Single-residue edits to a minibinder against a cyclophilin-like domain

The target was a cyclophilin-like domain-containing protein from the Terrabacteria group.

Target sequence, possibly one domain of the full protein: MMEANSIKIQVGSHILTATLVENSSAAALKEALTENPITINMRDYDSMEKVGSLGINLPRNDEQITTEAGDIILFQGSAFVIYYAPNSWNFTRLGKIDNVTAAELKEILGDGNVTVTLSLAQE

Starting sequence of the 63-residue minibinder: RAFRFSLRAYEALRRFSEAEQQAILENAAEGFFIVRDSVEAEGLTLTHQEYKELFEEIVEELQ

Predicted structure:
């Protein structure tokens, strides 16, 4: 039952687990992580989301979405986005962070820049 | 709803360096903030949705 489609997101001393959706975008992310963890320097945008570069381009599967706290989004094929507020736009869904409230996520990510490291859950 | 942007926004777009244009096309996180900073340098502030609309229009123009 473990690691069917999950990744870890390390933020400082916190380790979060995210469940990925089943699409080619998430599959490509997972494949990239089999080679190396990915570290992303993220900036805050409008107190709704953190945005950073994956450093690679993934396939896009854009659809009209309204986000929730914990949603993980691919914007324009290369921007890795963690939402902690609702926003409606044409995005590619990657997954969602497990077992966090919006308030907890805001506290973990902080108000400004934050560095996160993505890796496979089995490690 | 589509936000109509002035011809001055298009002229500002044409002043992006090659590196900035490449970021806008290939590194959306960096490119998005390049566009936002350019608009703010002109003394304007757009809504969250308007910035995303503008960014996508610029991406289409550069392709």
């Amino acid at each position: 039952m473990m690691e069917a489609n999950s990744i870890k997101i390390q933020v400082g001393s916190h380790i979060l687990t995210a469940t990925l959706v089943e699409n080619s975008s998430a599959a490509a992310l997972k494949e990239a992580l089999t080679e190396n963890p990915i570290t992303i320097n993220m900036r805050d945008y409008d107190s709704m989301e953190k945005v950073g570069s994956l450093g690679i381009n993934l396939p896009r599967n854009d659809e009209q979405i309204t986000t929730e706290a914990g949603d993980i989004i691919l914007f324009q094929g290369s921007a890795f986005v963690i939402y902690y507020a609702p926003n409606s736009w044409n995005f590619t869904r990657l997954g969602k962070i497990d077992n966090v409230t919006a308030a907890e996520l805001k506290e973990i990510l902080g108000d400004g820049n934050v560095t996160v490291t993505l890796s496979l859950a089995q490690e | 709803r589509a936000f109509r942007f002035s011809l001055r926004a298009y002229e500002a777009l044409r002043r992006f360096s090659e590196a900035e244009q490449q970021a806008i096309l290939e590194n959306a996180a960096e490119g998005f903030f390049i566009v936002r900073d350019s608009v703010e340098a002109e003394g304007l502030t757009l809504t969250h949705q308007e910035y995303k609309e503008l960014f996508e229009e610029i991406v289409e123009e550069l392709q």

All structures and binding effects described here, however plausible, were computed rather than measured.

(1) The binder edit F55→R, in helix 4, scored far below the starting design, which served as the first template (the best design so far, on which each mutant was built). F55 had rested against target F75 and Q76, whereas the mutant could not be placed on the target with confidence. Arginine put a flexible, charged side chain where a flat, nonpolar ring had met another ring, so the loss of aromatic packing was a likely cause. The template kept F55.

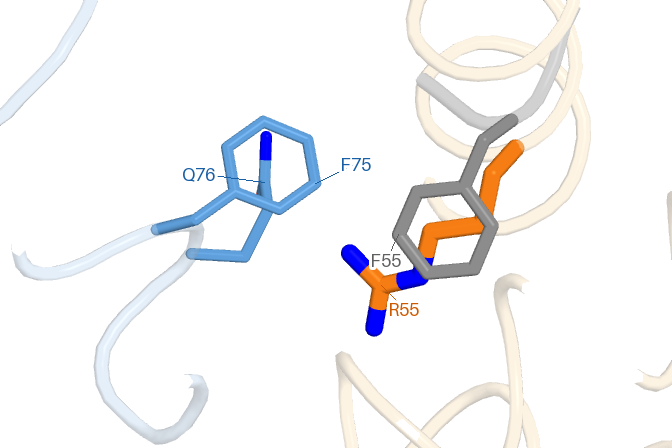
The binder edit F55→R near target F75 and Q76, with the old side chain in gray, the new one in orange and the target residues in blue. Only one of the repeated predictions is pictured each time, with dashes for its possible hydrogen bonds; the discussion ignores those that don't recur across predictions.

(2) With E56→K, also in helix 4, the binder came out behind the template in the prediction. E56 had formed hydrogen bonds with target Q76 and W89 and had also lain against W89. No reliable binding mode emerged for the mutant, so its contacts were unknown. A carboxylate can accept hydrogen bonds from a glutamine amide and a tryptophan ring NH, while the lysine side chain can only donate them, and this mismatch may have explained the result. The edit was dropped.

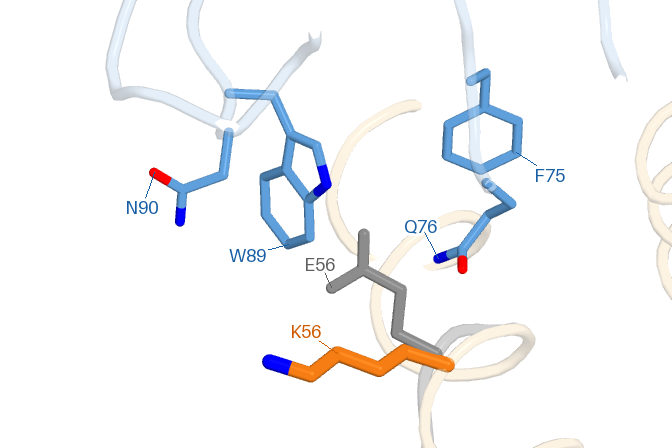
The binder edit E56→K, shown with target F75, Q76, W89 and N90.

(3) The edit F33→I, in helix 3 of the binder, made the design much less likely to bind, by the model. The phenylalanine had covered a patch formed by target strand residues R43, Y45 and V51, and with isoleucine the position of the binder became uncertain. Isoleucine is hydrophobic too, but it is shorter and branches next to the backbone. The patch therefore appeared to need the reach or flat face of the ring as well as its nonpolar character. F33 was retained.

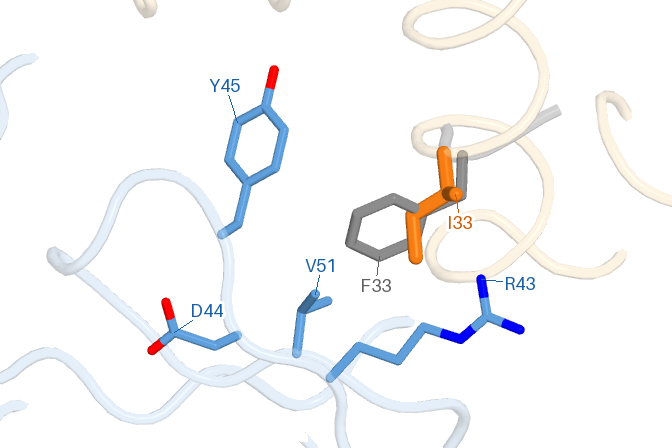
The binder edit F33→I beside target R43, D44, Y45 and V51.

(4) The mutant carrying N27→D, in the binder loop before helix 3, scored above the template. Asparagine and aspartate both formed a hydrogen bond with target S53. Elsewhere, binder H48 gained a backbone hydrogen bond to target Y45, while binder R36 lost its packing against the same tyrosine. Aspartate has nearly the shape of asparagine, and its charged carboxylate may have been a better acceptor for the serine, although the contacts alone did not establish this. The mutant became the template.

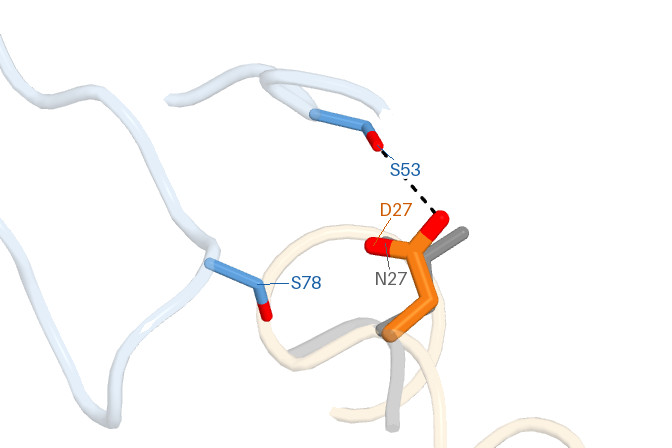
The binder edit N27→D, with target S53 and S78.

(5) On the new template, K52→R in binder helix 4 was predicted to bind more weakly. K52 had formed a salt bridge with target E49 and lain against target W89 and F91. Arginine preserved these contacts and added packing against target F75 and a hydrogen bond to target Y83. Binder R36 and H48 also gained packing against target Y45 and N87, respectively. However, the backbone hydrogen bond from binder H48 to target Y45 disappeared, as did a hydrogen bond from binder Q49 to target N87. The bulkier guanidinium group may thus have made its new contacts at the expense of its neighbors. Lysine stayed in the template.

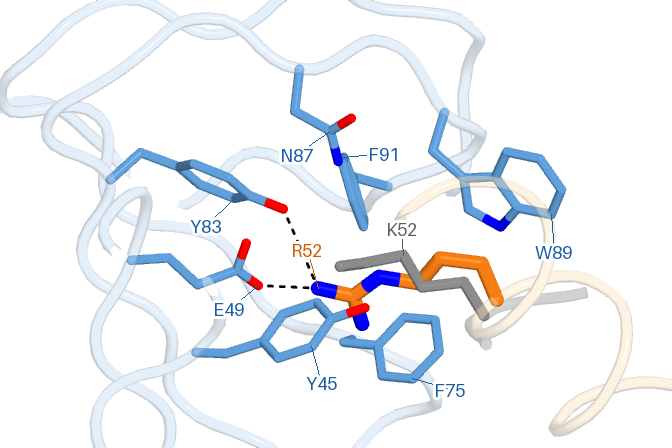
The binder edit K52→R among target Y45, E49, F75, Y83, N87, W89 and F91.

(6) The binder edit E56→Q came out behind in the prediction. Where glutamate had made hydrogen bonds to target Q76 and W89, glutamine only grazed the two residues. The salt bridge between binder D37 and target R43 was also lost, and binder H48 gave up both its backbone hydrogen bond to target Y45 and its packing against target D46. Glutamine is close to glutamate in size, so this mutant and the earlier lysine together suggested that the position depended on the carboxylate as a strong hydrogen-bond acceptor. The edit was not carried forward.

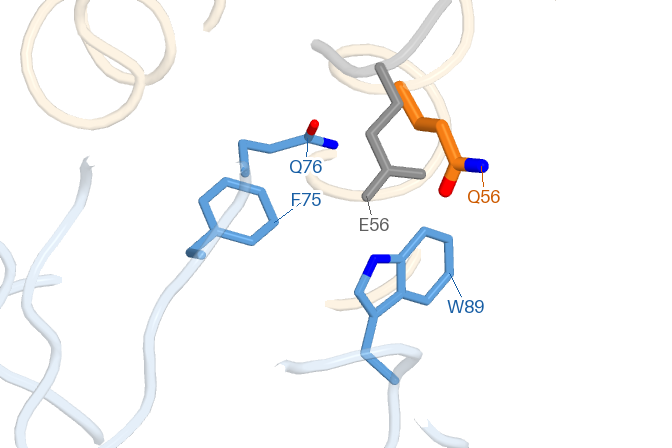
The binder edit E56→Q next to target F75, Q76 and W89.

(7) With F33→M, the binder scored far below the template. The packing of F33 against target R43, Y45 and V51 gave way to a complex with no dependable arrangement. Methionine is unbranched and can reach farther than isoleucine, so branching alone could not account for both results. A more consistent inference was that this part of the target favored a broad, rigid aromatic surface, which neither aliphatic side chain supplied. The template was unchanged.

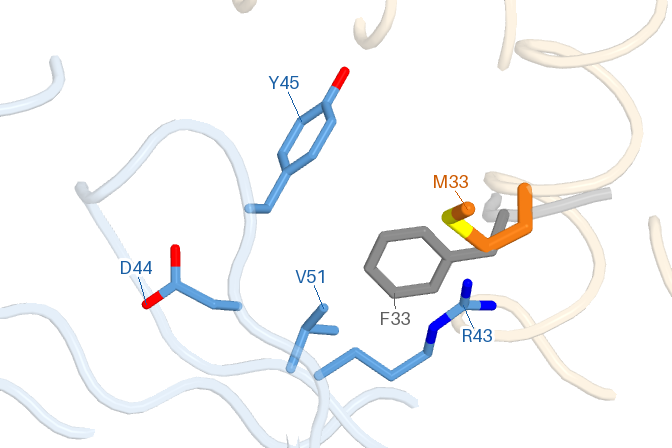
The binder edit F33→M, shown with target R43, D44, Y45 and V51.

(8) The Q49→N mutant, altered in binder helix 4, was predicted to bind much more tightly than the template. Both side chains formed hydrogen bonds with target N87 and the backbone of target S88, and both lay against target W89, so the contacts did not explain the large gain. Asparagine carries the same amide on a chain shorter by one methylene group. It may have reached the same partners with better geometry, or with less freedom of motion to give up on binding. The edit was kept, and the template now carried both D27 and N49.

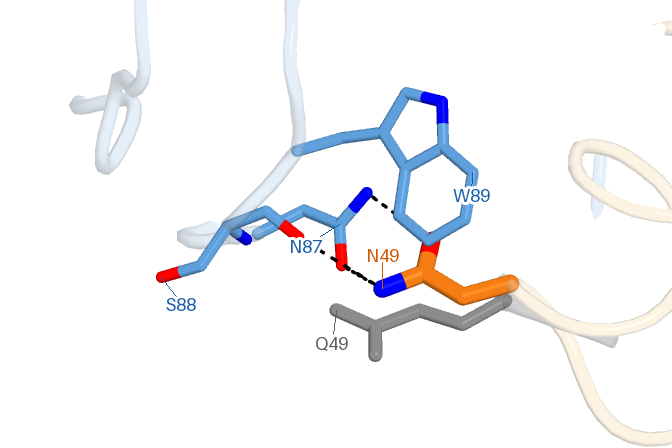
The binder edit Q49→N beside target N87, S88 and W89.

(9) The edit E26→L, in binder helix 2, left the prediction about level with the template. Before and after the edit, residue 26 formed a hydrogen bond to target N57 through its backbone. Such a bond does not require a particular side chain, which probably explained why an acidic residue could be exchanged for a hydrophobic one with so little effect. The template kept E26.

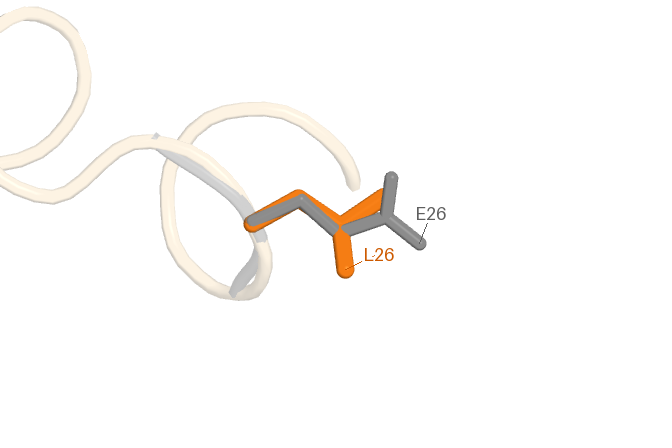
The binder edit E26→L, with no target residue close enough to be drawn.

(10) By the model, A28→F in binder helix 3 made the design less likely to bind. Alanine had sat against target F75 and Q76, with its backbone hydrogen-bonded to target S78. Phenylalanine retained only the contact with Q76. In addition, binder F55 lost its packing against target Q76, while binder E56 gained packing against target F75. The rigid ring may have been hard to accommodate where the binder backbone ran so close to the target, disturbing both the hydrogen bond and the seating of F55. The edit was discarded.

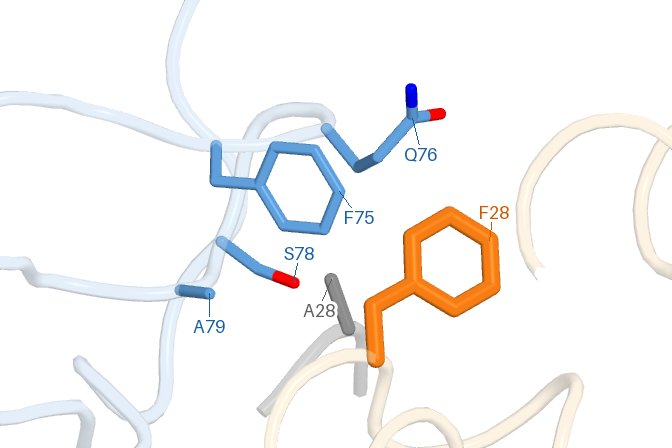
The binder edit A28→F near target F75, Q76, S78 and A79.

(11) The mutant with R36→K, in binder helix 3, scored about the same as the template. R36 had leaned on target Y45 while lying close to the like charge of target R43. Lysine kept the tyrosine contact without that close approach, and binder E56 picked up packing against target F75. Any relief of charge repulsion was apparently small, or was offset by the loss of the flat guanidinium group near the tyrosine. R36 remained in place.

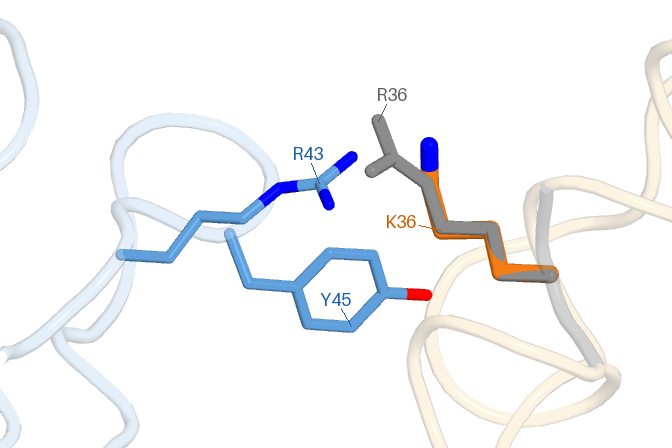
The binder edit R36→K, with target R43 and Y45.

(12) The binder edit F33→E came out far behind the template in the prediction. Phenylalanine had been seated on target R43, Y45 and V51, but the model found no trustworthy placement for the mutant. Although glutamate could in principle pair with target R43, it would also bring a charge against the largely nonpolar surfaces of Y45 and V51. Since isoleucine and methionine had also fared very poorly, removal of the aromatic ring was the simplest explanation common to all three mutants. F33 was again retained.

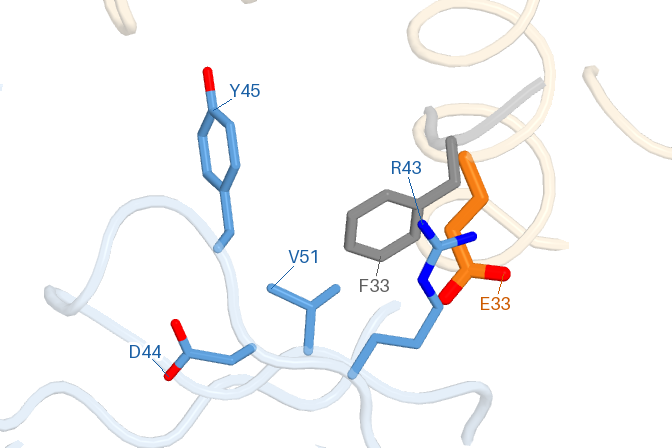
The binder edit F33→E, with the mutant laid onto the pose of the template, beside target R43, D44, Y45 and V51.

(13) With Y10→R, in helix 1, the binder was about as likely to bind as the template, by the model. Neither tyrosine nor arginine made a lasting contact with the target. The position lay outside the modelled interface, which was presumably why trading an aromatic ring for a positive charge mattered little. The edit was not adopted.

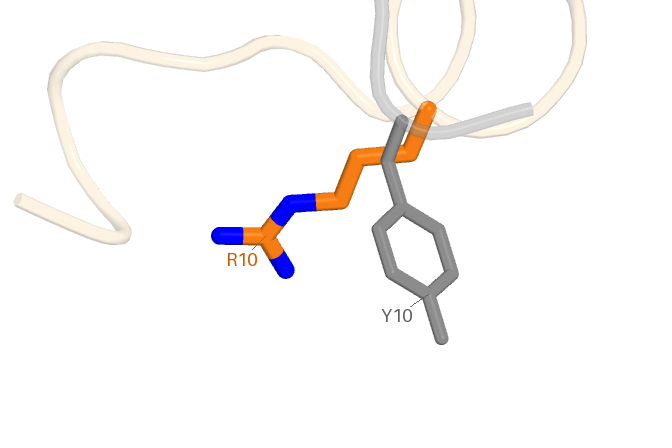
The binder edit Y10→R, with no target residue near enough to be shown.

(14) The edit S38→T, in binder helix 3, came out neither ahead nor behind in the prediction. This helix carried several interface residues, but position 38 did not consistently touch the target as either serine or threonine. Binder E56 gained packing against target F75, with no evident benefit. The added methyl group seemed to be tolerated without contributing anything, and the template kept S38.

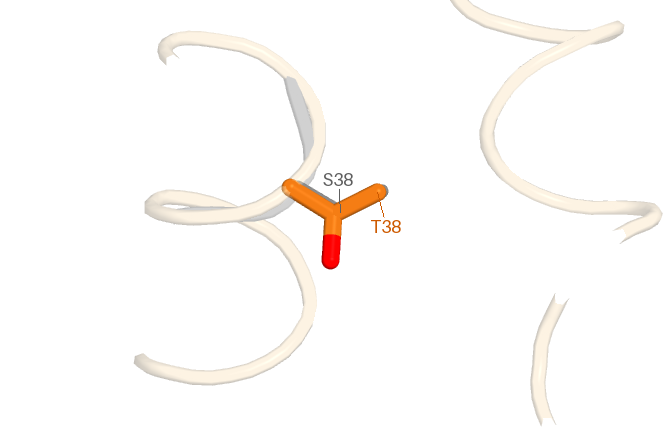
The binder edit S38→T, with no target residue within drawing distance.

(15) The F5→L mutant, altered in binder helix 1, scored on a par with the template. Neither residue engaged the target persistently, although packing between binder E56 and target F75 appeared once more. In contrast to binder F33 and F55, this phenylalanine could be replaced at no apparent cost, probably because its ring had no partner on the target. The template was left as it was.

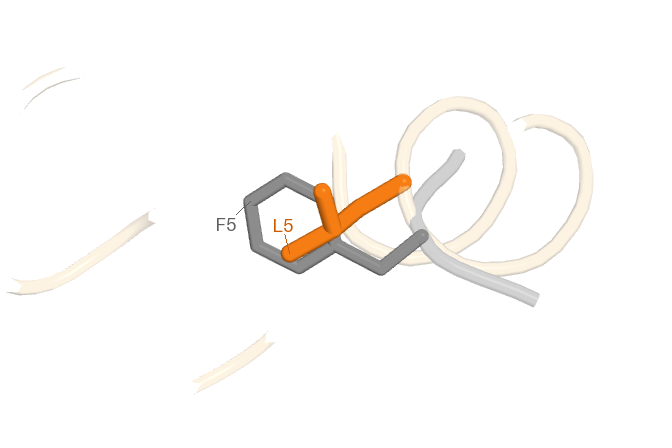
The binder edit F5→L, with no target residue close enough to appear.

(16) For the binder edit A28→R, predicted binding was essentially unchanged. Arginine lost the contact that alanine had made with target F75, but it kept the packing against target Q76 and the backbone hydrogen bond to target S78. Neither size alone nor loss of the F75 contact therefore seemed to explain the earlier result with phenylalanine. The flexible arginine could plausibly bend aside, sparing the backbone bond and the packing of binder F55. The edit was not carried forward.

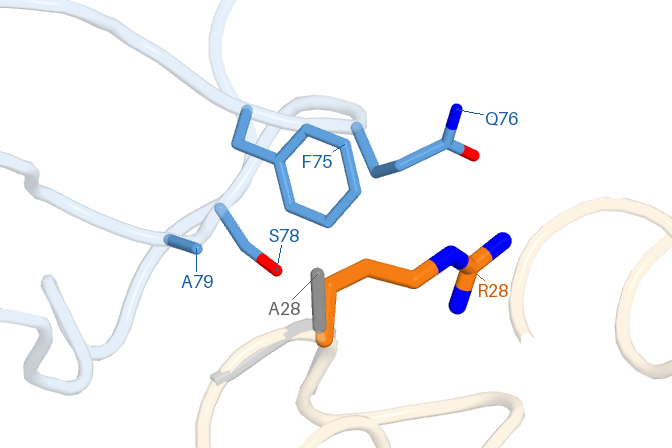
The binder edit A28→R, shown with target F75, Q76, S78 and A79.

The best design overall was mutant 8, which combined N27→D with Q49→N. It scored far above the starting design, and its interface was predicted with confidence.

Final sequence: RAFRFSLRAYEALRRFSEAEQQAILEDAAEGFFIVRDSVEAEGLTLTHNEYKELFEEIVEELQ

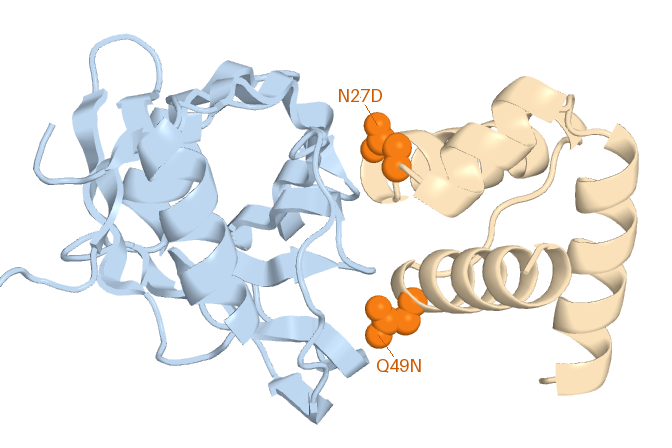
The whole final complex, with the target in pale blue, the binder in pale orange and the side chains that differ from the start, D27 and N49, as orange spheres.

Taken together, the predictions favored a binder that met the target with helices 3 and 4 and set aromatic rings against its exposed aromatic residues. The clearest requirement was phenylalanine at binder position 33, over target R43, Y45 and V51. Binder F55, against target F75 and Q76, also appeared important, although only arginine was tried in its place. Binder F32, H48 and Y51 added packing around target Y45, binder A29 lay against target G52, S53 and A79, and binder E53 touched target W89, but the preferences of these positions were not tested.

At the polar contacts, the predictions distinguished between close chemical relatives. They favored aspartate at binder position 27 for target S53, and the short amide of asparagine at position 49 for target N87, S88 and W89. Lysine was preferred to arginine at binder position 52, opposite target E49, and glutamate was preferred at position 56, opposite target Q76 and W89. Binder position 28 accepted alanine or arginine, both of which preserved the backbone hydrogen bond to target S78, and the edits tried at binder positions 5, 10, 26, 36 and 38 made little difference. The binder changes to avoid, by the model, were removing the ring at 33 or 55, neutralizing or reversing the charge at 56, enlarging the lysine at 52 to arginine, and placing phenylalanine at 28.